The binder covered a mostly helical surface of mosquito (Culicidae) odorant binding protein 6. Methionines and alanines lay among polar side chains and several lysines, and neighbouring loops completed the site.

Target sequence: MERFTFVILVLFLKLLGPSDGAMTMKQLKNSLEMMRKACAPKFKVDDASLNELTAGNFRSDPDPELKCYTVCIAQMAGTLTKKGEISLSKTTAQIDAMLPNEMKAFAKEAMTACKDAQAGYKETCDKIYYSVKCVAEFNKDALLFP

Starting minibinder, 91 residues: DLARVLEVRRTFFAIKEQPKSPAKIRGLEALLRLARRRLKAAGPEHKDELRFLIRFIKIQLIENGADPNPDDGGAASNEFEAIDADVDDDD

Co-folded model of the target and the binder:
């Protein structure tokens, strides 16, 4: 990389940047990859099914293993209560800490719109899967599911 | 307080990019100890990110063939319990 290009990037980041604590898109993508690598081997899921979730495509009748994969991801992201339910306060904190600034407003709006989606279900894997499905259907740009 | 969290984050991503080596493992173990100290001292608004980072440090230790809880004597019964041991407390 040219030293001139590097200097311009560094100055730009100092002016706009990390003082508010937001992650870069590179850091976010690395985090998503690590969560997928940690969770995917625990379940009978294939890459095609996981790629559909990443694209925002959440089926109404998914394999039970895929639903429970979403619980593992949410636990890794630190968004669950001890009862295994989505916490709006923990999720908001993680949005503020993890998401780039341009994604924060969309993500918070989607979470607020979907905060009660889990109430229609008894099982944790259903609660989490259908809550994330609600978010994806509300705004696919609010979600980068690993 | 924010600066201390960002130090852990920057250091983690810098170490993650290193090739697998005993030095990388030692760096991750040192960062885990630092992150645990920062978690105990952190205000509530910063604890969730520190818990998040601790999970990822432990994942990197496991991926590099190391004990995710090197100071604890390996008491956990599986990798999932080992990853969550520090981060599910009531604080």
């Amino acid at each position: 990389m040219e030293r001139f290009t590097f200097v311009i990037l560094v100055l730009f980041l100092k002016l706009l940047g990390p003082s508010d604590g937001a992650m870069t898109m590179k850091q976010l993508k690395n985090s998503l990859e690590m969560m997928r690598k940690a969770c995917a081997p625990k379940f009978k899921v294939d890459d095609a099914s996981l790629n559909e979730l990443t694209a925002g495509n959440f089926r109404s009748d998914p394999d039970p293993e895929l639903k429970c994969y979403t619980v593992c991801i949410a636990q890794m992201a630190g968004t669950l209560t001890k009862k295994g339910e989505i916490s709006l306060s923990k999720t908001t904190a993680q949005i503020d800490a993890m998401l780039p600034n341009e994604m924060k407003a969309f993500a918070k709006e989607a979470m607020t719109a979907c905060k009660d989606a889990q109430a229609g279900y008894k099982e944790t894997c259903d609660k989490i899967y259908y809550s994330v499905k609600c978010v994806a259907e509300f705004n696919k740009d609010a979600l980068l599911f690993p | 307080d924010l600066a201390r969290v960002l130090e852990v984050r920057r250091t983690f991503f810098a170490i993650k990019e290193q090739p697998k080596s005993p030095a990388k493992i030692r760096g991750l173990e040192a960062l885990l100890r630092l992150a645990r100290r920062r978690l105990k001292a952190a205000g509530p608004e910063h604890k969730d990110e520190l818990r998040f980072l601790i999970r990822f440090i432990k994942i990197q230790l496991i991926e590099n063939g190391a004990d995710p809880n090197p100071d604890d004597g390996g008491a956990a019964s599986n990798e999932f319990e080992a990853i969550d041991a520090d981060v599910d407390d009531d604080d």

All structures and binding changes described here were computed from modelled interfaces, and none was measured. Each variant was made from the template, meaning the best design so far, and compared with it.

## Variant 1: F13S and E49D

With F13S and E49D, predicted binding was greatly weakened relative to the starting template. The binder's Phe13, on helix 1, had rested against target Met23, Gln27 and Asn30, and its Glu49, on helix 3, against target Ala97. The variant could not be placed reliably on the target. Loss of the large aromatic ring was a plausible cause, although the two mutations were not separated. Neither was kept.

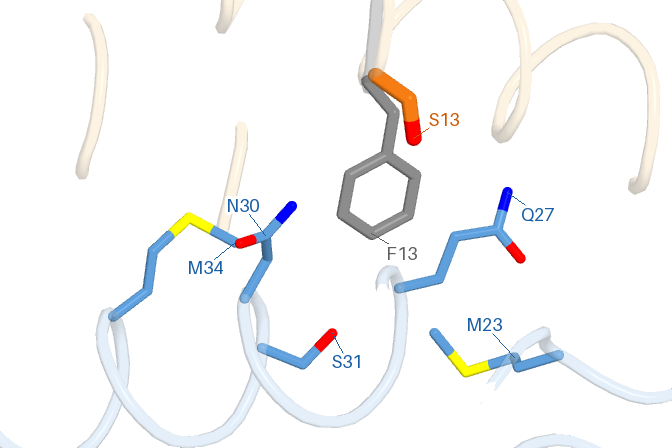
F13S, with the variant laid onto the earlier design's pose, showing the old side chain in gray, the new one in orange and target Met23, Gln27 and Asn30 in blue. These views use one predicted model apiece and draw its polar contacts as dashes; the text counts only contacts that most of the models share.

## Variant 2: K16A

With K16A applied, binding was predicted to be enhanced. Lys16 on binder helix 1 had lain against target Met34, which the alanine only grazed. The contacts did not explain the gain, though removing a flexible, charged side chain from beside a methionine may have helped. K16A entered the template.

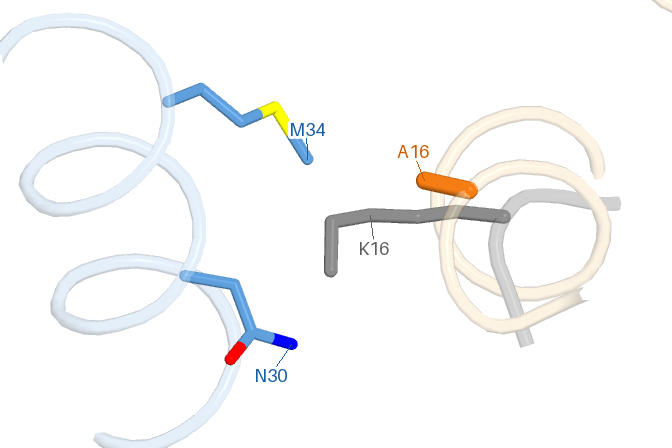
K16A beside target Asn30 and Met34.

## Variant 3: R9K

The model suggested that R9K hindered recognition of the target. The binder's Arg9 had hydrogen-bonded to the backbone of target Gly21 and Ala22 while touching Met23 and Gln27. Lysine bonded to the backbone of target Gly21 and Ala97 and leaned on Gly21 and Met98. Since the charge was unchanged, arginine's broad guanidinium group probably suited this loop better than a single amino group. Arg9 stayed.

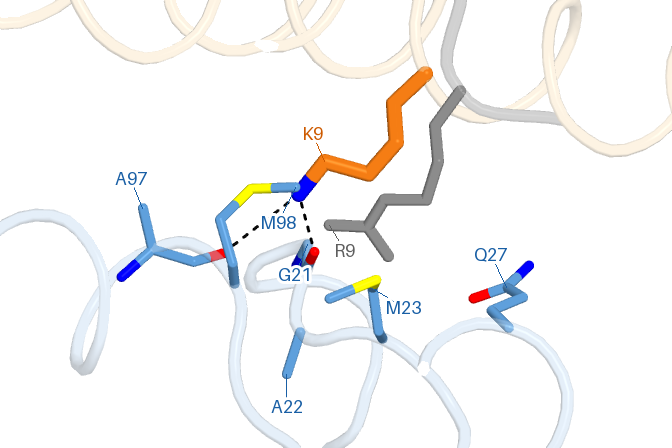
R9K among target Gly21, Ala22, Met23, Ala97 and Met98.

## Variant 4: D48P and D84F

The variant carrying D48P and D84F had stronger computed binding than the template. Binder position 48, on helix 3, touched target Ala93 both before and after. On binder helix 4, Asp84 had hydrogen-bonded to target Gln75, whereas phenylalanine packed against both Gln75 and Met76. Elsewhere, binder Ile59 gained contact with target Ala38, and binder Glu79 lost its salt bridge to target Lys42. Covering the methionine with a ring may have helped, but neither mutation was tested alone. Both were carried forward.

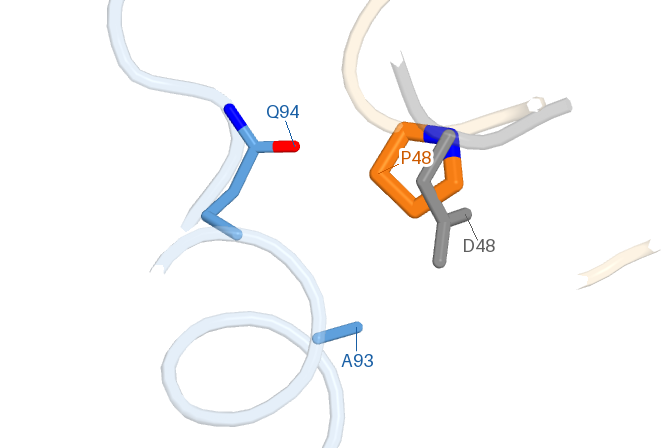
D48P beside target Ala93 and Gln94.

## Variant 5: F52I

Checked in silico, F52I looked like a wash. Phe52 on binder helix 3 had contacted target Ser31 and Met98, while isoleucine met Ala77, Gln94 and Met98. A branched hydrophobic side chain apparently found comparable packing in the same area. The template kept Phe52.

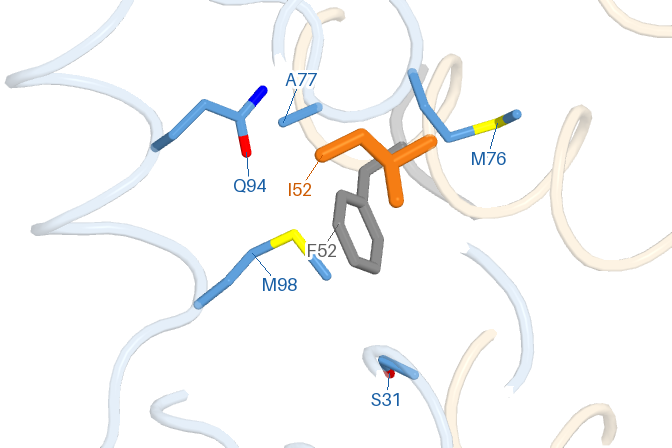
F52I among target Ser31, Ala77, Gln94 and Met98.

## Variant 6: F13T and R55V

For F13T with R55V, the prediction was much weaker binding than the template's. The binder's Phe13 had covered target Met23, Gln27 and Asn30, and its Arg55 had donated a hydrogen bond to the backbone of target Met76. No dependable bound arrangement emerged for the variant. This echoed the earlier replacement of Phe13 by a small polar residue, but valine's inability to form a side-chain hydrogen bond could also have mattered. Both were dropped.

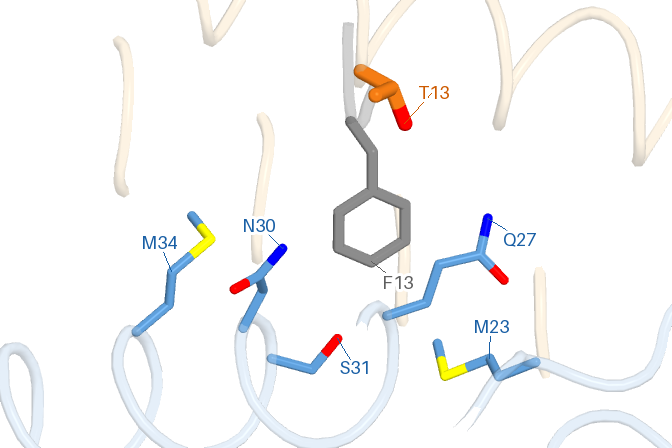
F13T, with the variant laid onto the earlier design's pose, near target Met23, Gln27 and Asn30.

## Variant 7: F12Y

With F12Y in place, binding was expected to be reduced. The binder's Phe12 had sat against target Met34, but tyrosine only brushed Met34 and Asn30. The added hydroxyl may have kept the ring from settling on the nonpolar methionine. New contacts elsewhere, including a salt bridge from binder Asp91 to target Lys90, apparently did not compensate, and Phe12 was retained.

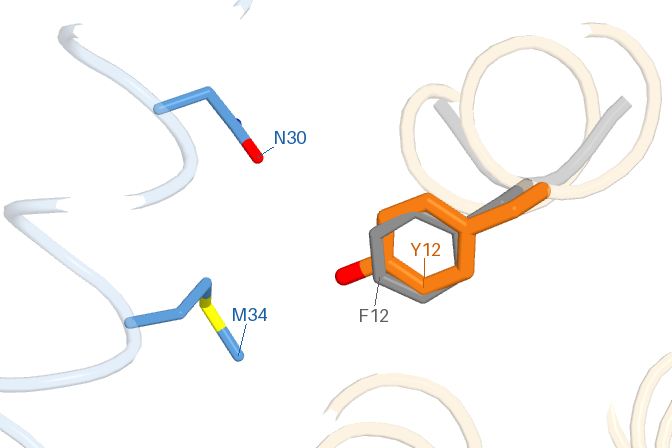
F12Y beside target Asn30 and Met34.

## Variant 8: F80V and D90G

Modelling indicated that F80V and D90G together impaired recognition. Phe80 on binder helix 4 had reached target Lys42, Cys72 and Met76, while valine reached only Lys42. In the binder's tail, Asp90 had touched target Thr81 and hydrogen-bonded to the Lys82 backbone, whereas glycine merely skimmed target Lys90. Either loss could have accounted for the result, and the template was unchanged.

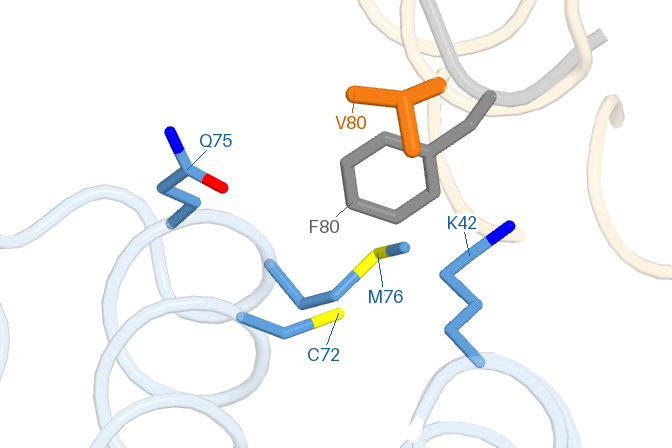
F80V near target Lys42, Cys72, Gln75 and Met76.

## Variant 9: F56L, F80L and V87D

The variant combining F56L, F80L and V87D was predicted to bind far more strongly than the template. At binder position 56, leucine kept the contacts with target Ser31 and Met34 but gave up Met35. At position 80, it kept target Lys42 and Cys72 but gave up Met76. Binder residue 87 had no lasting contact in either form.

Meanwhile, the binder's Phe52, Ile59 and Asp89 gained contacts with target Met35, Met34 and Lys82, respectively. A smaller side chain may have let its neighbours settle closer, though this variant could not show which mutation mattered. All three joined the template.

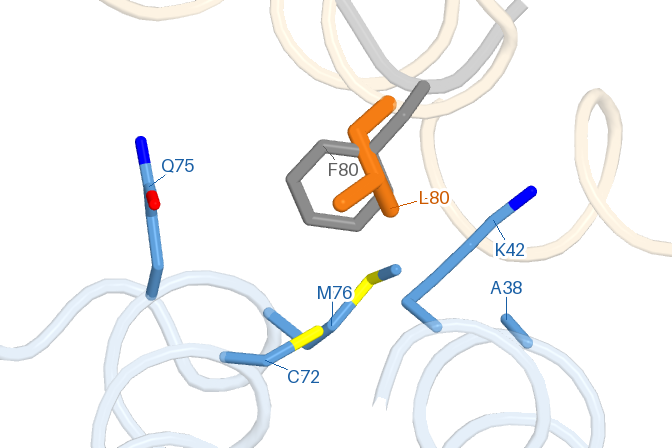
F80L near target Lys42, Cys72 and Met76.

## Variant 10: R9L and L56A

In silico, R9L with L56A looked like a severe downgrade. The binder's Arg9 had bonded to the backbone of target Gly21 and Ala22, and its Leu56 had fitted against target Ser31 and Met34. The model found no convincing placement for the variant. A leucine side chain cannot make those hydrogen bonds, and alanine probably left a gap, so either mutation could have been responsible. Neither was adopted.

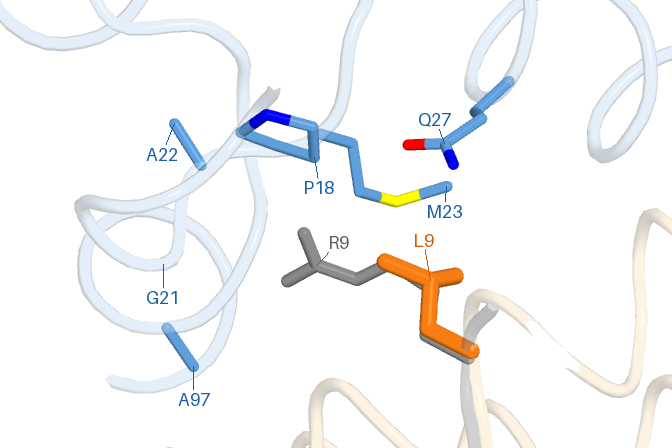
R9L, with the variant laid onto the earlier design's pose, near target Gly21, Ala22 and Met23.

## Variant 11: R55M

The mutation R55M weakened predicted binding relative to the template. The binder's Arg55 had both touched target Met76 and hydrogen-bonded to its backbone. Methionine preserved only the packing, and binder Asp91 also lost its hold on target Lys82. This suggested that arginine's polar tip contributed something a long nonpolar chain could not supply. Arg55 stayed.

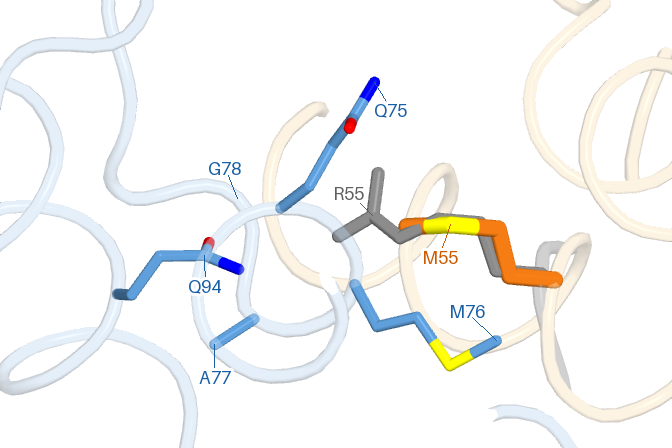
R55M near target Gln75, Met76, Ala77 and Gly78.

## Variant 12: F13R and A16S

With F13R and A16S applied, modelled binding was sharply reduced. Where binder Phe13 had spanned target Met23, Gln27 and Asn30, arginine hardly reached Gln27. Binder residue 16 remained in marginal contact with target Met34, and binder Asp91 lost its contacts with target Thr81 and Lys82. The lost ring was the likelier cause, implying that a long, charged side chain was no substitute for a flat hydrophobic one, though A16S could have contributed. Both were discarded.

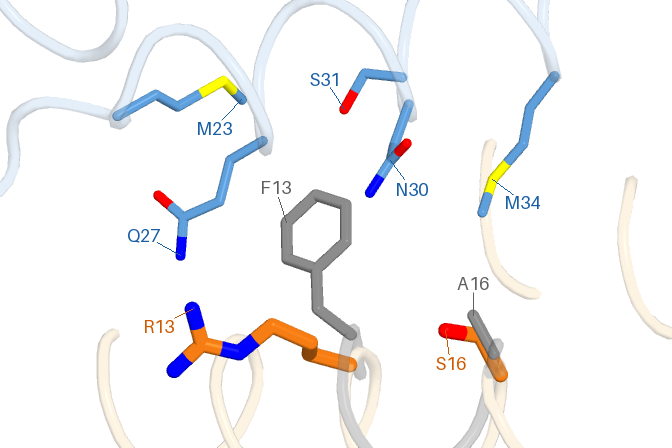
F13R and A16S near target Met23, Gln27, Asn30 and Met34.

## Variant 13: L2E, E17D and F52Y

The model suggested that L2E, E17D and F52Y together had little effect on recognition. Binder Tyr52 kept the phenylalanine's contacts, reached target Met23 and hydrogen-bonded to target Ser31. Shortening binder Glu17 removed a salt bridge with target Lys26, and binder residue 2 stayed at the fringe of the interface. Gains and losses may have cancelled, or each may have been small. None was carried forward.

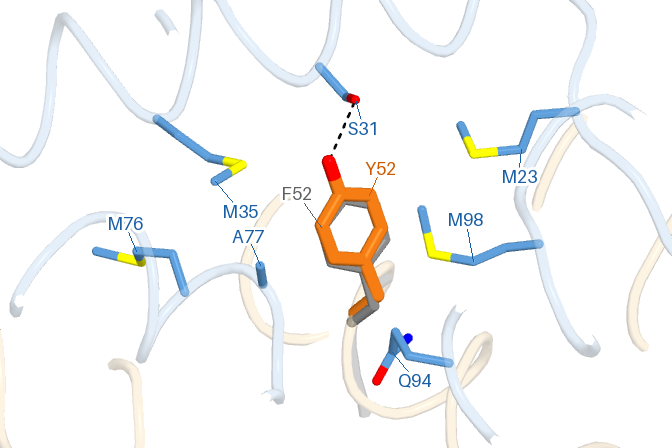
F52Y among target Met23, Ser31, Met35, Ala77 and Met98.

## Variant 14: I59A, E79D and D91Q

The variant with I59A, E79D and D91Q had computed binding on par with the template's. Binder Ile59 had contacted target Met34, Ala38 and Met76, while alanine only grazed Ala38. The binder also lost the salt bridge from its Glu79 to target Lys42 and the contacts from its Asp91 to target Thr81 and Lys82. The contacts did not explain why these losses were tolerated. The template was retained.

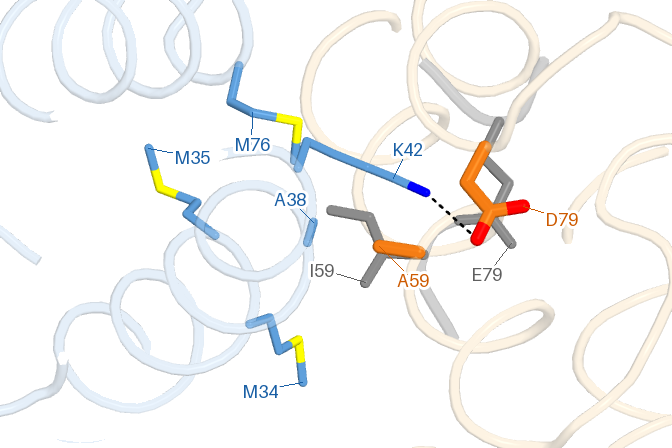
I59A and E79D near target Met34, Ala38, Lys42 and Met76.

## Variant 15: L80F

Checked computationally, the reversion L80F looked about neutral. Like leucine, phenylalanine at binder position 80 touched target Lys42 and Cys72, and it added Met76. F80L was therefore unlikely to explain the large gain in variant 9, which left F56L as the more plausible source, although it was never separated from V87D. Leu80 stayed.

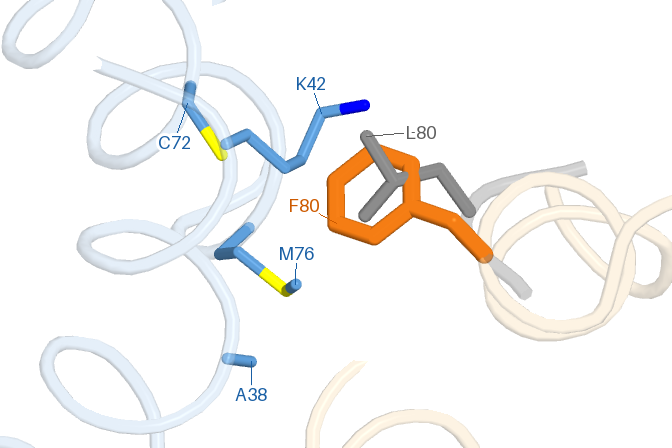
L80F, with the old binder laid onto the new pose, near target Lys42, Cys72 and Met76.

## Variant 16: K20P

For K20P, predicted binding was essentially unchanged from the template. Neither lysine nor proline at this binder loop position made persistent contact with the target, and the loop apparently accepted the more rigid residue. The mutation was not kept.

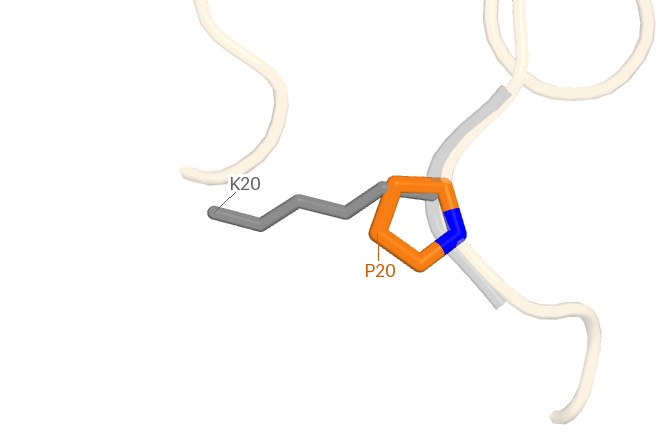
K20P, with no target residue near enough to be drawn.

## The best design and what the predictions favored

Variant 9 was the best design overall, with far better predicted binding than the start. It carried K16A, D48P, F56L, F80L, D84F and V87D.

Final sequence: DLARVLEVRRTFFAIAEQPKSPAKIRGLEALLRLARRRLKAAGPEHKPELRFLIRLIKIQLIENGADPNPDDGGAASNELEAIFADDDDDD

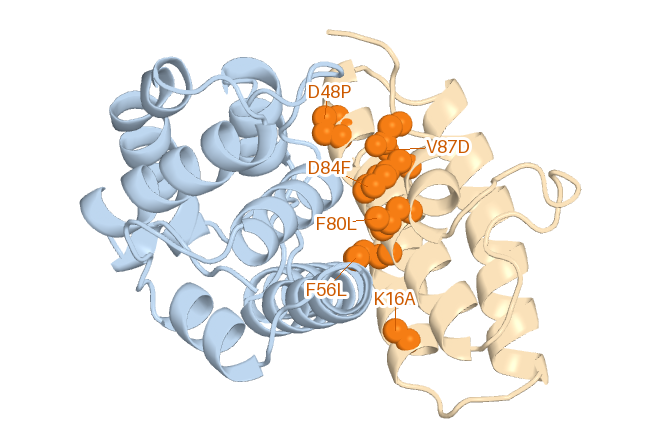
The final complex, with the target in pale blue, the binder in pale orange and the side chains that differ from the start as orange spheres.

The predictions favored hydrophobic cover over the target's methionines, supported by arginines that reached its backbone. On binder helix 1, this meant Phe13 against target Met23, Gln27 and Asn30, Phe12 against target Met34, and Arg9 bonded to target Gly21 and Ala22. Alanine was preferred to lysine at position 16.

On binder helix 3, the favored residues were Arg55, bonded to target Met76, and probably a medium-sized hydrophobic side chain at 56. Position 52 accepted phenylalanine, isoleucine or tyrosine. On helix 4, leucine and phenylalanine served equally at 80, and Phe84 over target Gln75 and Met76 was favored in combination with the binder's Pro48. Binder positions 20, 59, 79 and 91 tolerated the changes tried.

The predictions argued against lysine at binder position 9, tyrosine at 12 and methionine at 55. On the less direct evidence of paired mutations, they also disfavored leucine at 9, small side chains at 56 or 80 and, most consistently, polar or charged replacements for Phe13.